Mutating a minibinder against a winged helix protein

The target is a winged helix DNA-binding domain-containing protein from Actinomycetes.

Target sequence: MTAPRFDELIHAPTRLSLVSLLAASDWADFRYLREQLAMSDSALSKQLSTLEQAGYVEVRKSFVGKRPRTSVRLGRAGRHAFDGHVAALQEIVARAGGSLRS

Starting binder: ELSYEEIEILEQIESLRKLLEFLKKMARAEADAEAASGDGGARKKKRKFIKFLIRLIKGYIKYLEKKLEEARAA

Predicted starting complex, target first:
């Protein structure tokens, strides 16, 4: 069980959606992520660059013919951070629901 | 008239509702693939994880809705 740790980078509006999608996948194509998130290429690239700089994602580039193919997954650090963030959200929700004994 | 606190909470709720719609689409896709293949182990684990996230995000939205009501009453 990962200790709760609220992660501001992951919780940012678009990044939470992106990381949740990656957490539910293994390797995901850039095109798939773009379509599911309804983002422009540049906006998605910027979000992935931010996560890559934090060490949270792995990016793999290849080619199919002349067409570039980019695939992404959570790395070990990114998975750990996401699990901690999920635990933090669980704690907040449990508290708001009155699950703590008074 | 909305306070800055109310605006921040409303923006969070809207963003999380978009995420929730997203996760619901993913869960449906995993359920359809599960039904088609019968190869359930990894797909069932993935589907359960997505459903867990859906429940978690719904709970967090309710928490934020309570915070919004408190902000409006202040």
């Amino acid at each position: 069980m990962t200790a709760p740790r609220f992660d501001e980078l992951i919780h940012a509006p678009t990044r939470l959606s992106l990381v949740s999608l990656l957490a539910a996948s293994d390797w995901a194509d850039f095109r798939y992520l773009r379509e599911q998130l309804a983002m422009s290429d540049s906006a998605l690239s910027k979000q992935l660059s931010t996560l890559e700089q934090a060490g949270y994602v792995e990016v793999r580039k290849s080619f199919v013919g002349k067409r570039p193919r980019t695939s992404v997954r959570l790395g070990r650090a990114g998975r750990h951070a996401f699990d901690g963030h999920v635990a933090a959200l669980q704690e907040i929700v449990a508290r708001a629901g009155g699950s703590l004994r008074s | 008239e909305l306070s800055y606190e109310e605006i921040e909470i409303l923006e969070q709720i809207e963003s999380l509702r978009k995420l929730l719609e997203f996760l619901k689409k993913m869960a449906r896709a995993e359920a359809d693939a599960e039904a088609a293949s019968g190869d359930g182990g990894a797909r069932k684990k993935k589907r359960k994880f997505i459903k867990f996230l859906i429940r978690l995000i719904k709970g967090y939205i309710k928490y934020l809705e309570k915070k919004l009501e408190e902000a409006r009453a202040a």

All structures and outcomes here are computational predictions of the binding interface, not measurements.

1. F49V/L53A ranks worse than the starting design, the first parent. On the binder's second helix, F49 lies against target A23, A24 and F82, and L53 also meets target F82. The variant cannot be placed reliably, but shrinking both side chains probably leaves this hydrophobic patch poorly covered.

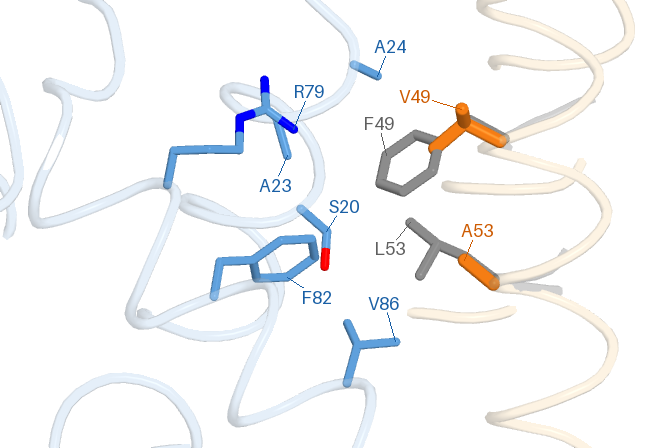
F49V/L53A laid onto the parent's pose near target A23, A24 and F82, with old side chains gray, new ones orange and target residues blue. Here and below, any dashes link polar atoms that lie close in one sampled model; the text goes by what most predictions agree on, which may be fewer bonds.

2. Q12N/Y63R is less likely to bind, by the model. In the parent, Q12 on the first helix only grazes target H11, while Y63 on the second rests on target I92 and A96. The variant's pose is uncertain; a charged arginine may be a poor substitute for a ring on those nonpolar residues.

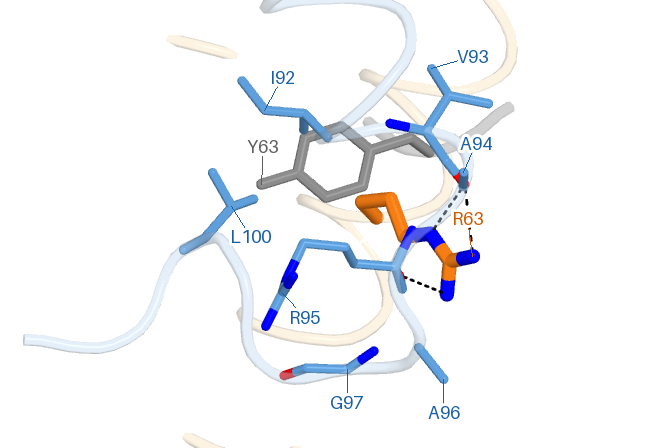
Y63R near target I92 and A96.

3. L19F/Y60N ranks worse. The parent's L19 touches target L16 and S17, and its Y60 spans target H11, L89, I92 and V93. No dependable pose emerges. Asparagine seems too short and polar to fill the tyrosine's place, although crowding by the new phenylalanine could also matter.

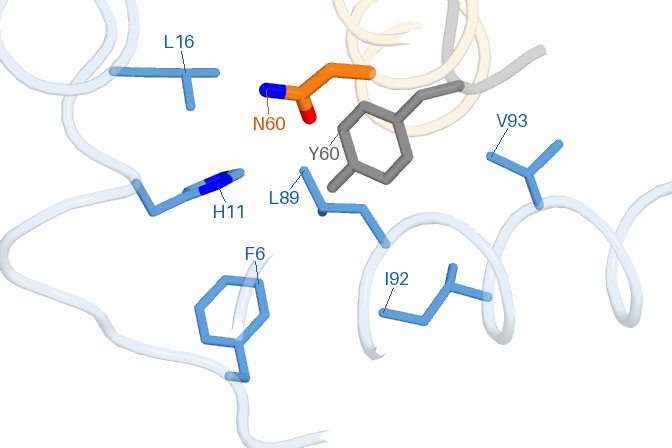
Y60N among target H11, L89, I92 and V93.

4. L16F/M26F ranks far better and becomes the parent. Binder L16 only brushes target L16, whereas F16 sits against target H11, P13 and L16. Further along the first helix, F26 keeps the methionine's contact with target L21 and adds A24. The larger rings plausibly fill spare room at the interface, though their contributions cannot be separated here.

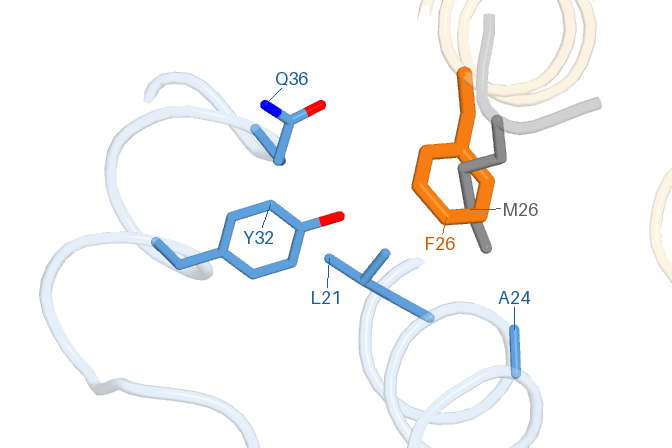
M26F near target L21, A24, Y32 and Q36.

5. K46R/F49L leaves the ranking about unchanged, so the parent stays. Arginine leans on target A24 just as lysine does. Binder L49 holds target A23 and A24 but gives up F82, suggesting that a smaller hydrophobic side chain can suffice here.

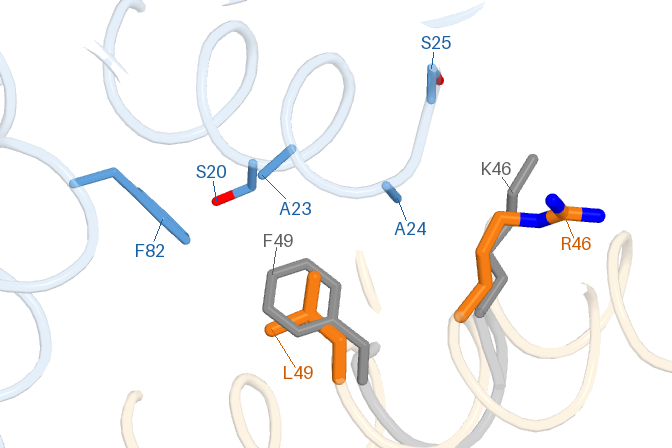
K46R/F49L beside target A23, A24 and F82.

6. With L23K/F52I, the model finds binding less likely. Binder L23 hardly reaches target S20, while K23 hydrogen-bonds to target S17 and S20. However, I52 loses the phenylalanine's hold on target V86 and Q90, and binder F22, F26 and L53 lose target S17, A24 and F82, respectively. The new hydrogen bonds apparently do not repay the lost packing.

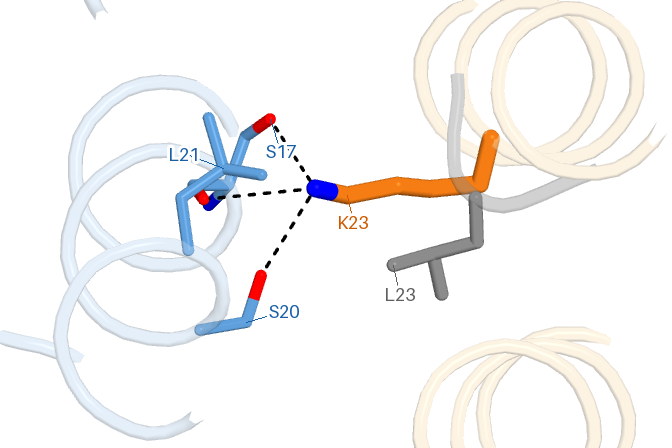
L23K near target S17, S20 and L21.

7. F49Y/I50L ranks worse. Of the phenylalanine's partners, Y49 retains only target A23, and L50 scarcely meets target A24, which the isoleucine lies against. Binder F16 also loses target P13, and binder F22 loses target S17. The added hydroxyl or the altered branching may shift how the whole binder sits.

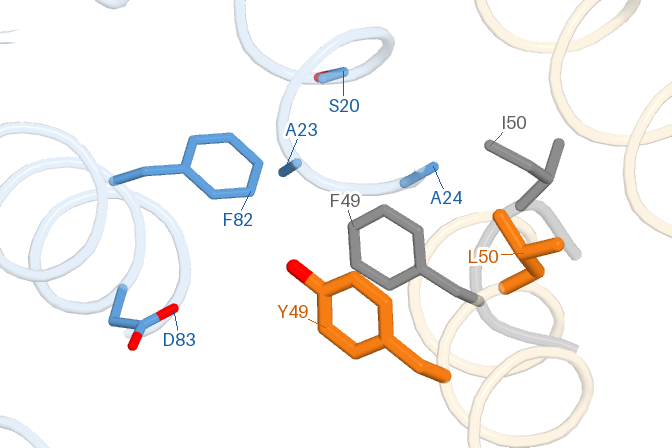
F49Y/I50L near target A23, A24 and F82.

8. L19M/L56Y is far less likely to bind, by the model. The parent's L19 contacts target L16 and S17, and its L56 nestles among target V86, L89 and Q90. Tyrosine may be too bulky for that spot, but with two mutations and no trustworthy pose, the cause remains open.

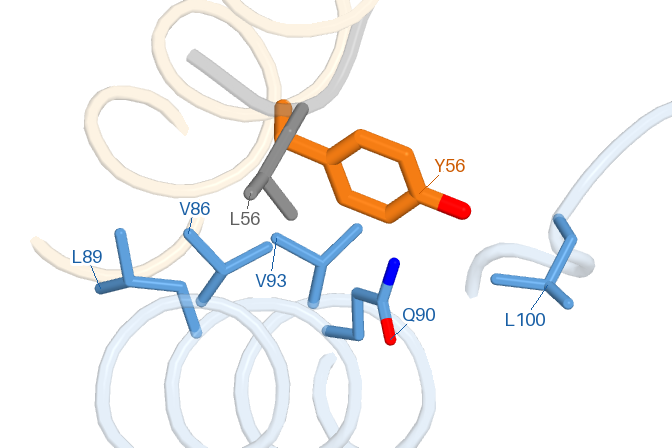
L56Y among target V86, L89 and Q90.

9. S15G/L19M ranks better, and both mutations join the parent. Binder M19 meets target L16 and S17, as leucine does. G15 gives up most of the serine's contact with target P13, and binder F16 loses target L16, so the contacts do not explain the gain. Since methionine is acceptable here, L56Y becomes the likelier culprit in variant 8.

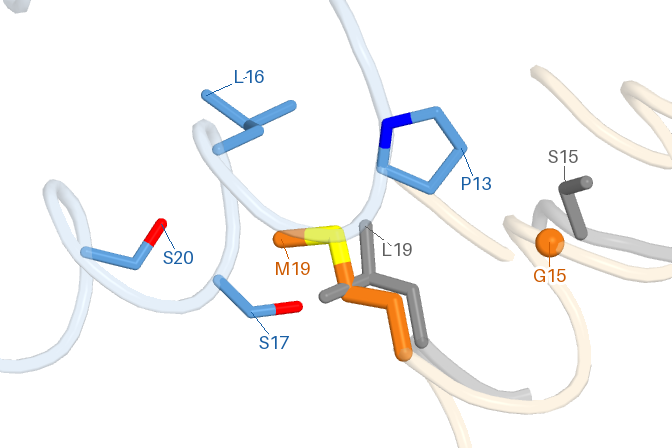
S15G/L19M beside target P13, L16 and S17.

10. A29Q/S37G ranks level with the parent and is not kept. Binder Q29 makes a hydrogen bond to target Q36 where alanine has no lasting contact, and binder position 37 stays clear of the target. Meanwhile, binder L53 loses target F82. These changes may cancel, or the bond may be worth little in competition with water.

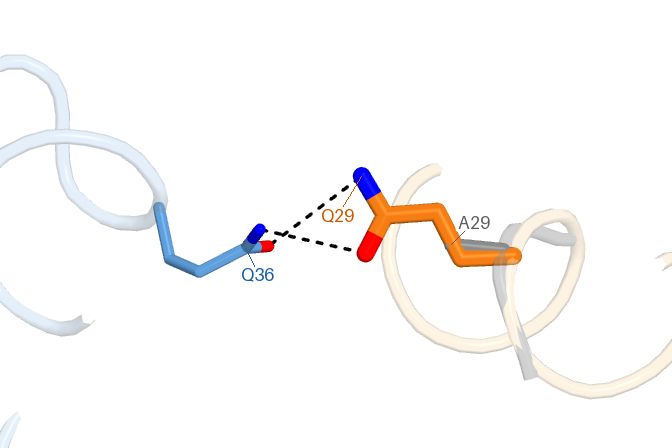
A29Q beside target Q36.

11. L10M/F22I is about as likely to bind as the parent, by the model, and is set aside. Binder position 10 is off the interface with either residue. F22 reaches target S17, L21, Q36 and L37, while I22 keeps just the two leucines, and binder I50 picks up target A24. Covering those leucines may be the main job of position 22.

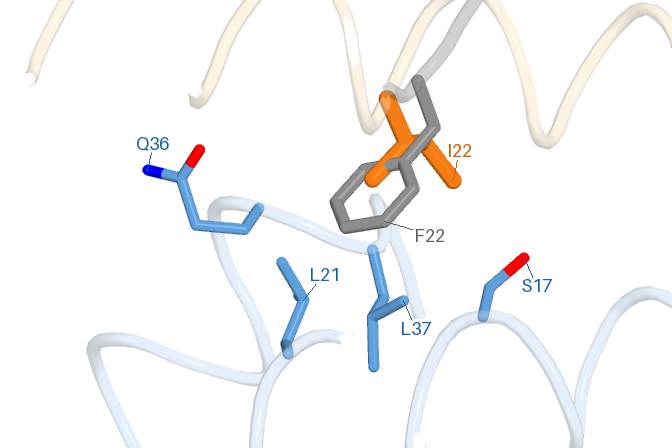
F22I near target S17, L21, Q36 and L37.

12. F22I/R43H also makes little difference to the ranking, and the parent stands. Binder I22 again keeps target L21 and L37 while dropping S17 and Q36, and neither residue at binder position 43 engages the target. The repeat supports the inference that position 22 does not need a ring.

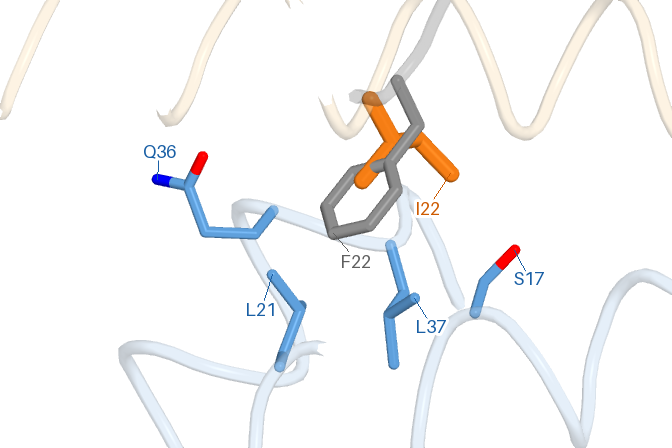
F22I with target L21 and L37, alongside S17 and Q36.

13. G15Y/Y63F ranks worse. Binder Y15 presses on target P13, which glycine only skims, and F63 preserves the contacts with target I92 and A96. Binder F16 regains target L16, while binder F22 loses target S17. The contacts give no clear reason; either bulk at position 15 or the missing hydroxyl at 63 could be responsible.

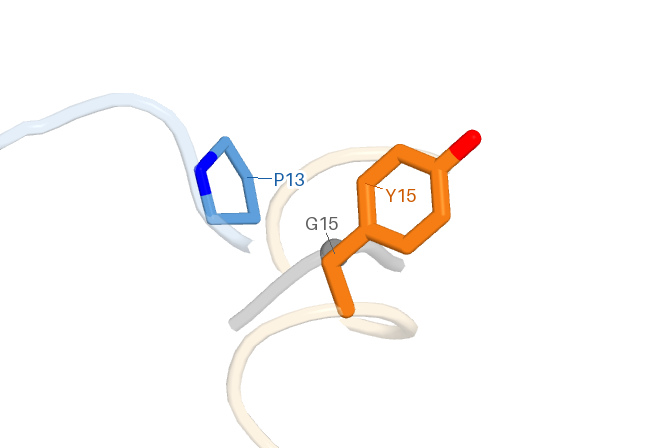
G15Y beside target P13.

14. For F49L/K66A, the predicted likelihood of binding is about the same, and neither mutation is carried forward. Leucine again covers target A23 and A24 without F82. Alanine removes the hydrogen bond from binder K66 to the backbone of target A96, so that bond appears dispensable.

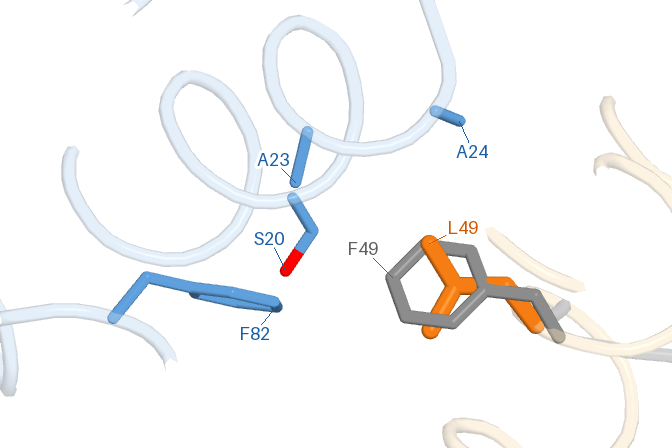
F49L near target A23, A24 and F82.

15. M19L/F49I ranks far worse. Binder L19 touches target L16 and S17 just as methionine does, but I49 loses target A23, A24 and F82 altogether. Isoleucine, like the valine of variant 1, branches next to the backbone and may fail to reach the patch as leucine can. Undoing L19M may also contribute.

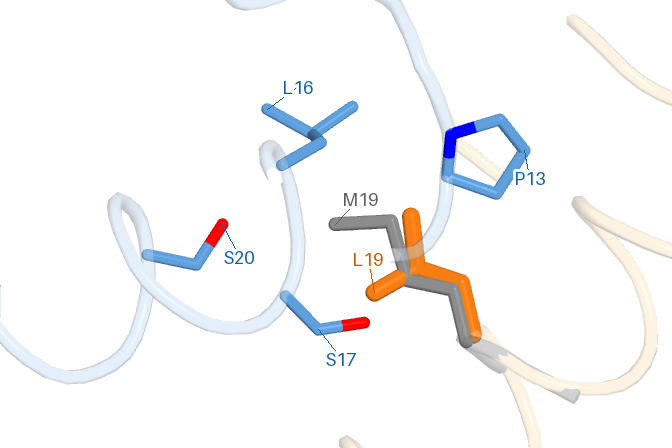
M19L near target L16 and S17.

16. F26V/G40A ranks about the same, leaving the parent in place. Binder V26 gives up the ring's contacts with target L21 and A24 and merely grazes target Q36, while binder position 40 remains off the interface. This tolerance hints that L16F matters more in variant 4, although it is never tested alone.

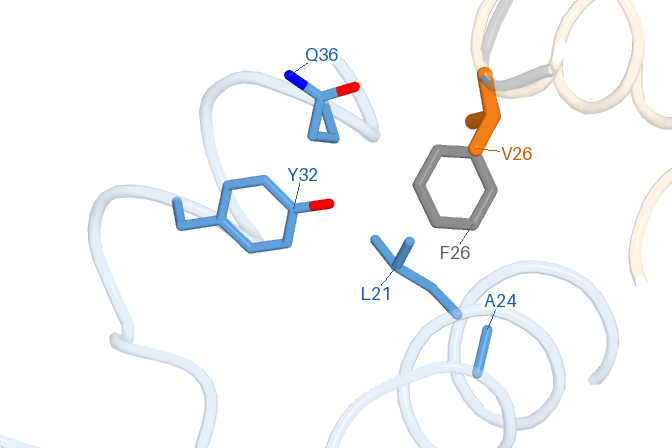
F26V near target L21, A24 and Q36.

The best design is variant 9, which carries S15G/L16F/L19M/M26F. It ranks far better than the start, and its interface is predicted with confidence.

Final binder: ELSYEEIEILEQIEGFRKMLEFLKKFARAEADAEAASGDGGARKKKRKFIKFLIRLIKGYIKYLEKKLEEARAA

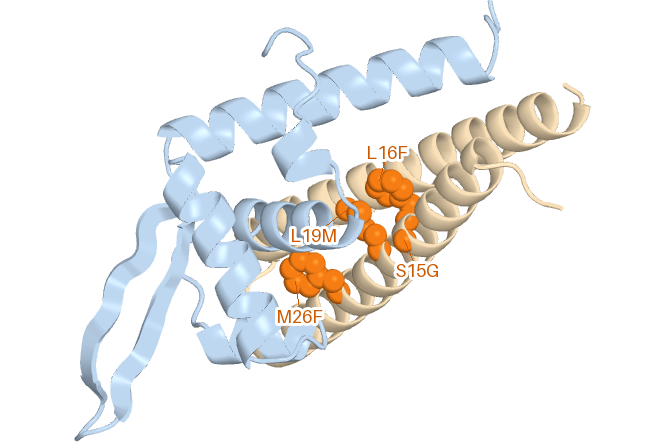
The final complex, with the target pale blue, the binder pale orange and side chains that differ from the start as orange spheres.

The predictions favor a broad hydrophobic face built from both binder helices. On the first, they favor phenylalanine at 16 against target H11 and P13, and methionine at 19 over target L16 and S17, paired with glycine at 15. Binder position 22 covers target L21 and L37 with either phenylalanine or isoleucine, and position 26 accepts phenylalanine or valine.

On the second helix, they favor phenylalanine or leucine at 49 over target A23 and A24, with binder L53 next to target F82. Binder F52 and L56 cover the target around V86 and Q90. Binder Y60 hydrogen-bonds to target H11 and lies on target L89, I92 and V93, while binder Y63 covers target I92 and A96.

The warnings all come from paired mutations and so are tentative. The predictions disfavor valine, isoleucine or tyrosine at binder position 49, smaller side chains at 52 and 53, tyrosine at 15 or 56, lysine at 23, and replacing the rings at 60 and 63 with polar or charged side chains. They show no reward for extra hydrogen bonds that come at the expense of packing.